Scientist: The target is a bacterial aspartyl-tRNA amidotransferase: MDIKSTLQSDLKDALRHGEETRKSTLRMALSTIKLAEVEKGAQMDEAAYMAIIQKEIKARRESIADAEKANRPELIKQAEEEIAILQGYLPVALSQEELENLAKVAISEVGAASIREMGQVMKLLMPRLQGRATGDQASQVVRKLLQ

The starting design is a 77-residue minibinder: DSLFLAVARELLKGFSPPQLHRFLKFLVPLVIEIEEAIEERKFAGGPNAGEEIRALRRLRRIVMQLAEAVAEEQRRR

How does it sit?

Colleague: Its second helix lies across a helical face of the target. Binder Leu24, Val28, Val31 and Ile32 cover a patch that includes target Leu30, Lys34 and Leu35. Binder Glu36 and Glu39 form salt bridges with target Arg27 and Lys12, and binder Phe43 rests on target Arg16. From the third helix, Ala71 and Arg75 reach target Val38. Every structure and outcome here comes from computation, with nothing measured in a lab.

Scientist: Does the replacement Arg75Glu make the binder less effective?

Colleague: Yes, far less, by prediction. Arg75 hydrogen-bonds to the backbone of target Val38 and Glu39, at the end of a helix. The variant has no reliable pose, but the exposed carbonyls there would plausibly welcome a positive donor and repel a carboxylate.

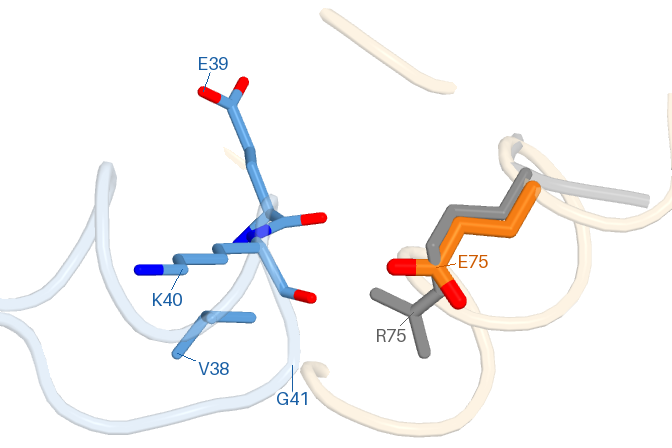
Arg75Glu laid onto the starting pose near target Val38, Glu39, Lys40 and Gly41, with the old side chain gray, the new orange and target residues blue. Here and below, any dashes link polar atoms that lie close in one sampled model; only those that persist from model to model count as bonds in the text.

Scientist: What would you expect Phe43Met to do to binding?

Colleague: Probably nothing. Methionine keeps the ring's contact with target Arg16 and adds Leu15, while binder Leu24 picks up target Val38. The extra contacts bring no evident benefit, so the starting design remains the parent.

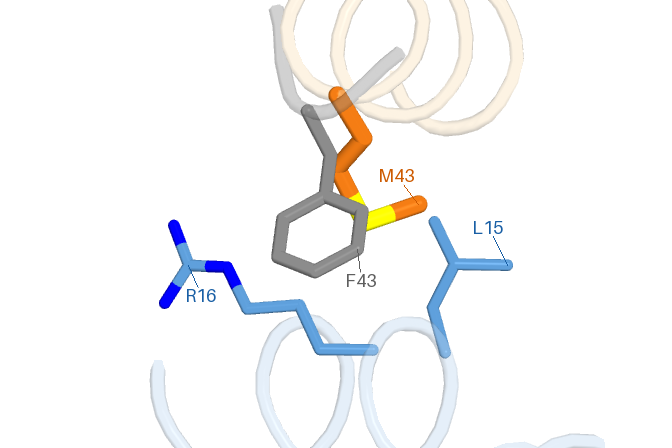
Phe43Met beside target Leu15 and Arg16.

Scientist: Would Pro29Asp strengthen the grip?

Colleague: Yes, predicted binding strengthens. Proline only grazes target Ser31, whereas aspartate hydrogen-bonds to it. Binder His21 also gains a hydrogen bond to target Glu39, and binder Glu33 packs and pairs with target Arg27. Both the new bond to Ser31 and removing proline from a helix may help. This becomes the parent.

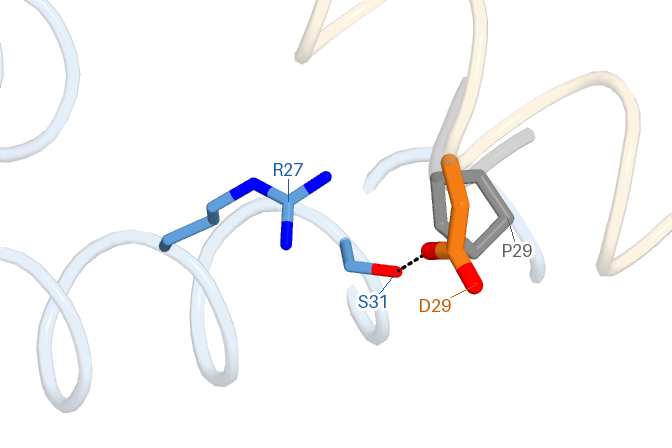
Pro29Asp beside target Arg27 and Ser31.

Scientist: Is combining Asp29Asn, Glu33Val and Ala71Met bad news?

Colleague: Yes, modelled binding suffers badly. Asn29 loses the hydrogen bond to target Ser31, and Val33 touches target Arg27 without a salt bridge. Met71 still meets target Val38, but binder Arg75 loses both backbone bonds and binder Leu24 leaves target Glu39. This step cannot apportion the blame.

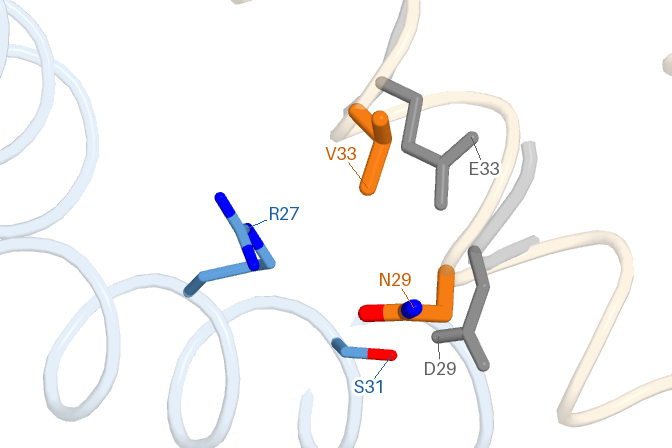
Asp29Asn and Glu33Val beside target Arg27 and Ser31.

Scientist: Is the Glu39Met variant stronger or weaker than the parent?

Colleague: Weaker, in the prediction. Binder Glu39 forms a salt bridge with target Lys12. Methionine lies against that lysine and target Leu15, and binder Phe43 now reaches the lysine too, but added packing apparently cannot replace the charge pair.

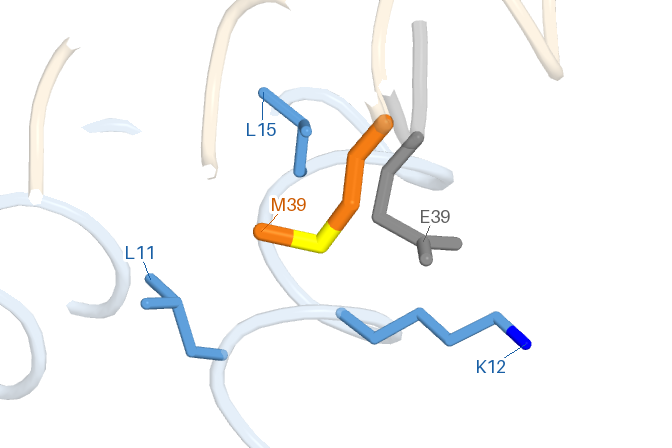
Binder Glu39Met beside target Leu11, Lys12 and Leu15.

Scientist: Is binding lower or higher after Glu68Asn?

Colleague: Neither; it is computed to be essentially the same. Both side chains merely brush target Val38, so the charge here seems to matter little.

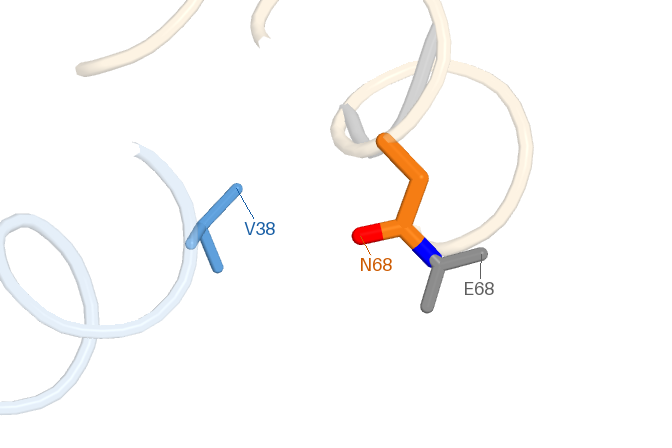
Glu68Asn beside target Val38.

Scientist: Does Arg75Asn make the binder less effective?

Colleague: Yes, predicted binding falls. Asparagine keeps the hydrogen bond to the backbone of target Glu39 but loses the one to Val38. A short, neutral donor seems to do only part of the job of a long, positive arginine.

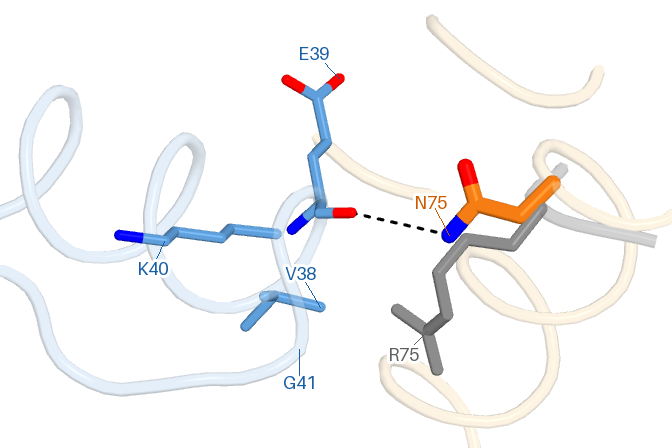
Arg75Asn beside target Val38, Glu39, Lys40 and Gly41.

Scientist: What do you expect from Phe43Ile?

Colleague: Probably no change. Isoleucine takes over the contact with target Arg16. Binder Glu39 gains target Leu15 and loses its salt bridge to target Lys12, which cautions that this bridge alone may not explain the Glu39Met result.

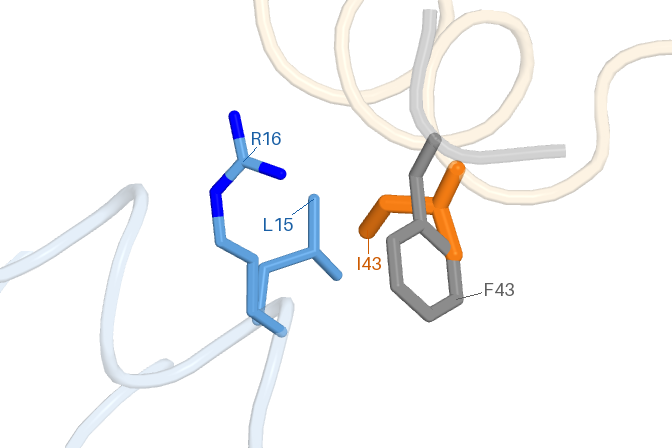
Phe43Ile beside target Leu15 and Arg16.

Scientist: Would Ile32Val, Glu35Ser and Phe43Leu together tighten the grip?

Colleague: No, the modelled grip is much weaker. Ile32 touches target Arg27, Leu30, Ser31 and Lys34, while the smaller valine reaches only Ser31. Ser35 gives up a salt bridge to target Lys34, and Leu43 stays on target Arg16. Binder Glu33 also loses target Arg27, though binder Met64 gains target Val38. I suspect the losses at 32 and 35, but neither is isolated.

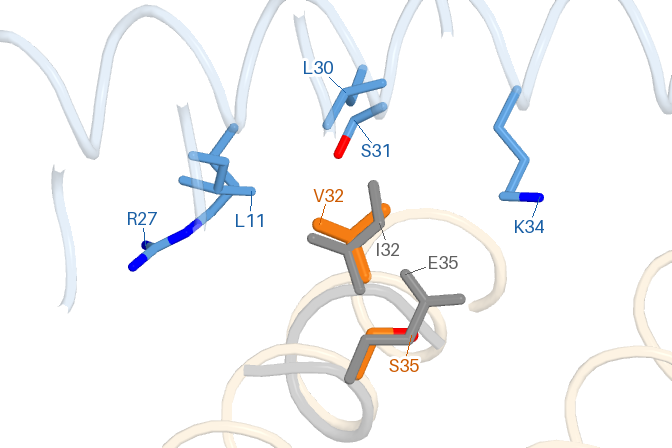
Ile32Val and Glu35Ser beside target Leu11, Arg27, Leu30, Ser31 and Lys34.

Scientist: Is Phe43Tyr bad news for binding?

Colleague: No, the prediction is neutral. Either ring leans on target Arg16, and the added hydroxyl makes no apparent difference.

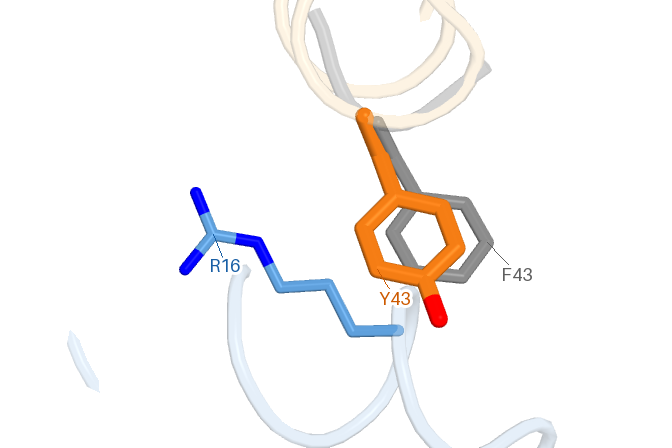
Phe43Tyr beside target Arg16.

Scientist: Is the His21Lys variant stronger or weaker than the parent?

Colleague: Neither; it is predicted to be on par. A hydrogen bond to target Glu39 becomes a salt bridge, while binder Lys25 loses contact with target Leu35. These may offset each other, or either polar partner may suffice.

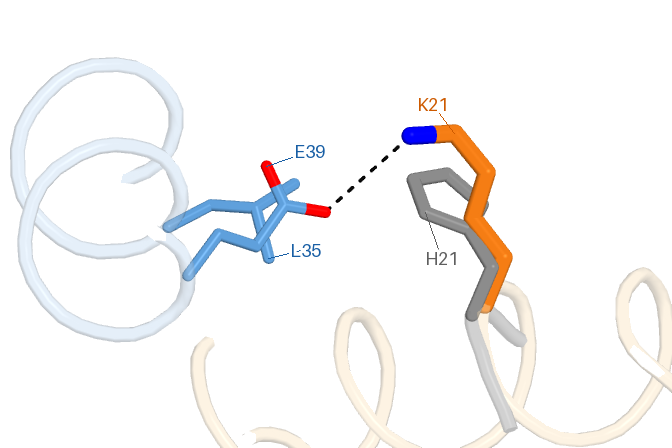
His21Lys beside target Leu35 and Glu39.

Scientist: Is binding lower or higher after Glu33Val alone?

Colleague: Essentially the same, as computed. Valine has no lasting target contact, so glutamate's packing and salt bridge with target Arg27 seem dispensable. That suggests the earlier triple containing Glu33Val suffered from its other replacements, or from the combination.

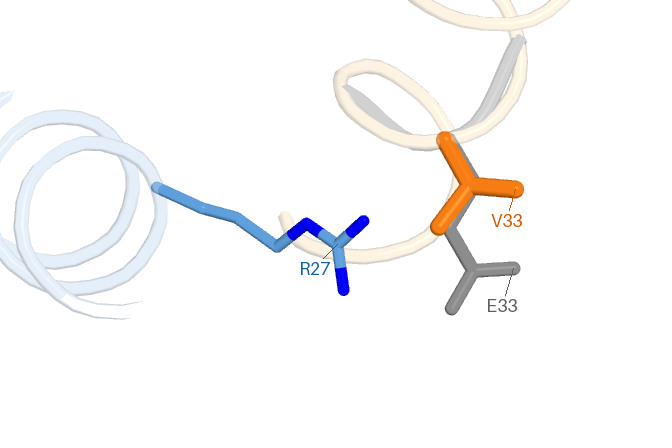
Glu33Val beside target Arg27.

Scientist: Does Glu33Arg make the binder less effective?

Colleague: No, it is predicted to be about equally effective. Arginine lies against target Arg27, putting like charges close where there was a salt bridge, and binder Val28 gains target Ser31. The contacts don't explain why the reversal costs nothing.

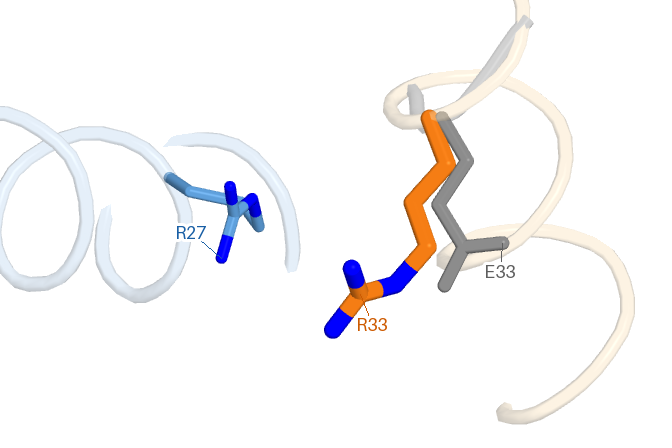
Glu33Arg beside target Arg27.

Scientist: What would you expect Glu33Asp to do?

Colleague: Probably strengthen binding, the prediction says. Aspartate keeps the salt bridge to target Arg27 without glutamate's packing. Since valine and arginine both match glutamate, charge alone is no explanation; perhaps the shorter acid pairs with better geometry or less lost flexibility. Asp33 joins Asp29 in the parent.

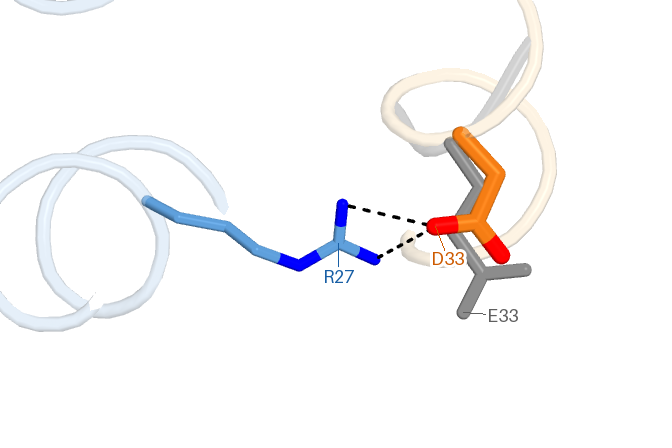
Glu33Asp beside target Arg27.

Scientist: Would Glu35Asp, Glu36Lys and Phe43Tyr together strengthen the grip?

Colleague: No, predicted binding drops sharply, and no dependable pose emerges. In the parent, Glu35 pairs with target Lys34, Glu36 pairs with target Lys23 and Arg27, and Phe43 covers target Leu15 and Arg16. Lysine at 36 would face two positive groups, and a shorter acid at 35 might miss its partner. Tyr43 was tolerated earlier, but the cause remains unassigned.

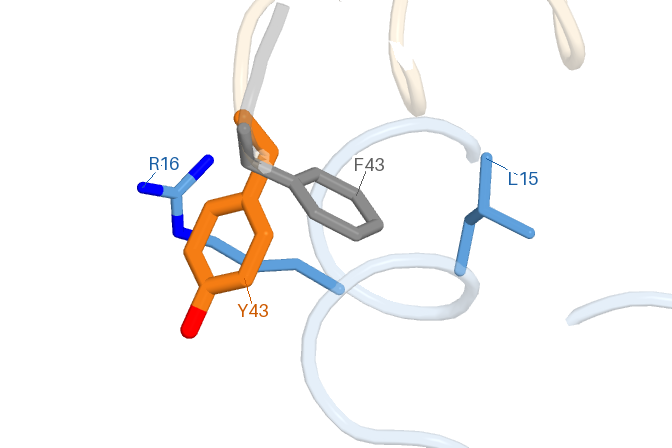
Phe43Tyr, with the variant laid onto the parent's pose, beside target Leu15 and Arg16.

Scientist: Is Glu36Ser bad news?

Colleague: No, modelled binding holds steady. Serine keeps the contact with target Leu15 but drops both salt bridges. Binder Asp29 loses a backbone hydrogen bond to target Arg27, binder Ile32 leaves that arginine, and binder Glu35 loses its bridge, while binder Val28 gains target Ser31. Position 36 apparently doesn't need an acid.

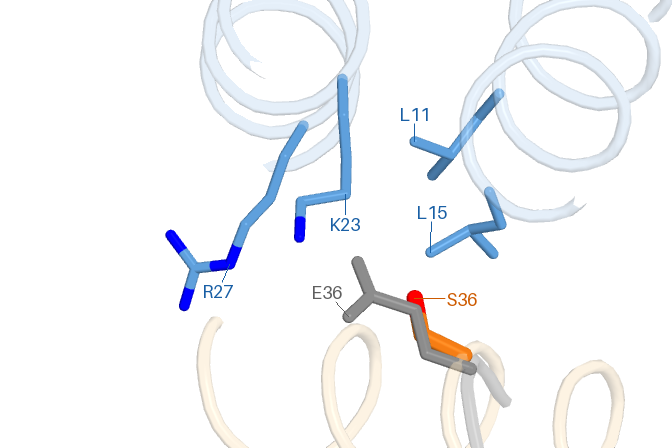
Glu36Ser beside target Leu11, Leu15, Lys23 and Arg27.

Scientist: Is the Leu24Tyr variant stronger or weaker than the parent?

Colleague: Far weaker, by prediction. Leu24 nestles against target Leu35, Val38 and Glu39. The variant cannot be placed with confidence, so it is only an inference that the larger, rigid ring won't fit there.

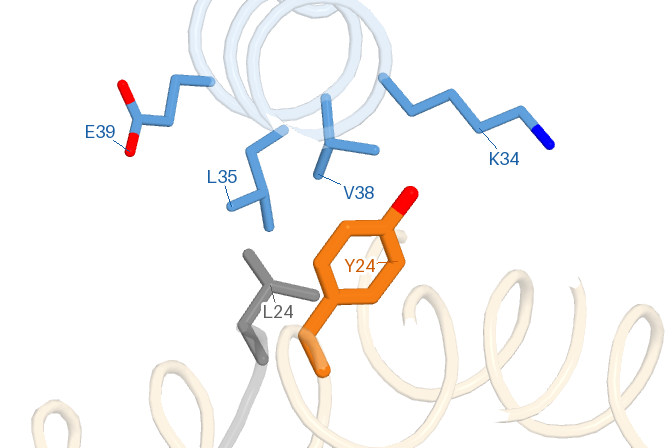
Leu24Tyr beside target Lys34, Leu35, Val38 and Glu39.

Scientist: On the present parent, is binding lower or higher after Phe43Ile?

Colleague: Neither; the prediction is again about level. Isoleucine holds target Arg16, although both it and binder Glu36 lose target Leu15. An aromatic ring seems unnecessary here.

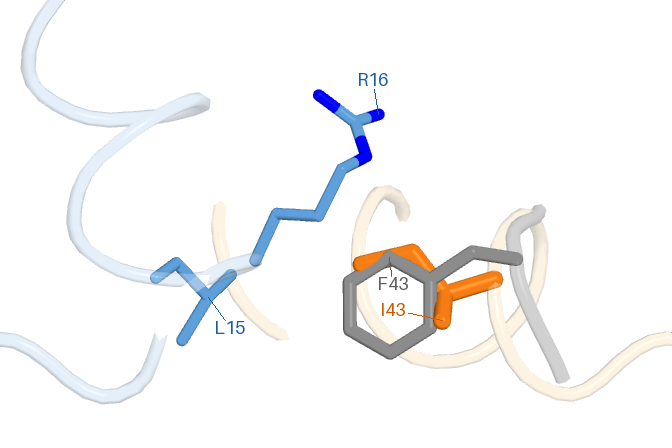
Phe43Ile near target Leu15 and Arg16.

Scientist: Do Glu36Ile, Glu68Val and Ala71Gly together make the binder less effective?

Colleague: No, more effective, as computed. Ile36 trades the salt bridges for packing against target Leu11, Leu15 and Arg27. Val68 only skims target Val38, as glutamate did, and Gly71 gives up most of alanine's contact with it. Binder Val28, Val31 and Arg75 gain packing on target Ser31, Lys34 and Lys40 respectively, while binder Asp29, Ile32 and Glu35 lose the same contacts as with Glu36Ser. Covering the target's leucines with isoleucine is a plausible reason, but no replacement earns the credit alone. All three are kept.

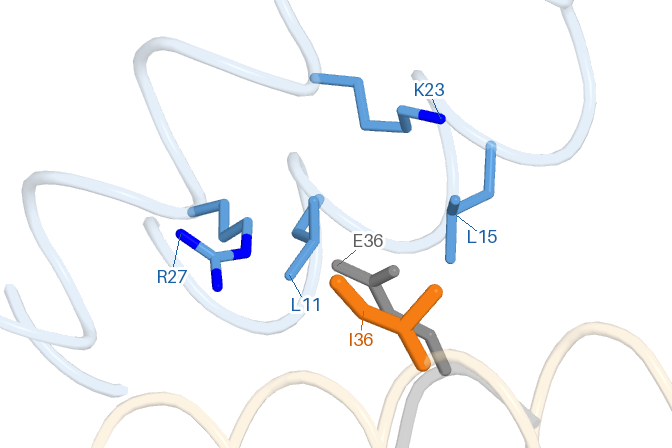
Glu36Ile beside target Leu11, Leu15, Lys23 and Arg27.

Scientist: Which design is best overall?

Colleague: The one carrying Pro29Asp, Glu33Asp, Glu36Ile, Glu68Val and Ala71Gly. Its interface is confidently modelled, and its predicted binding is far better than that of the starting design.

Its sequence is: DSLFLAVARELLKGFSPPQLHRFLKFLVDLVIDIEIAIEERKFAGGPNAGEEIRALRRLRRIVMQLAVAVGEEQRRR

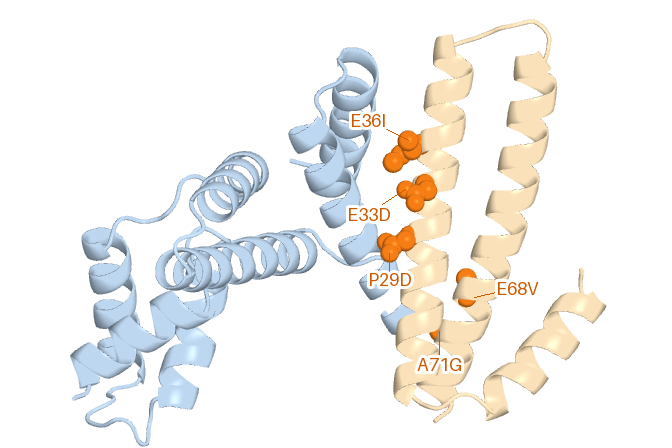
The final complex, with the target pale blue, the binder pale orange and side chains that differ from the start as orange spheres.

Scientist: So what does this target want from a binder?

Colleague: The predictions favor a helix with an aliphatic stripe, binder Leu24, Val28, Val31, Ile32 and Ile36, laid over the target's leucines and the carbon stems of its charged residues. Alongside it they favor short acids, Asp29 for target Ser31 and Asp33 for target Arg27, plus glutamate at binder 39 facing target Lys12. Arginine at binder 75 is preferred for bonding to the backbone where the target's helix ends. Binder position 43 accepts several sizeable, largely nonpolar side chains, 21 takes histidine or lysine, and 68 seems permissive.

They disfavor an acid or a short amide at binder 75, tyrosine at 24, proline at 29 and methionine at 39. Shrinking Ile32 while removing the acid at 35, putting lysine at 36, and pairing Asn29 with Met71 also look risky, though that evidence comes only from combined replacements.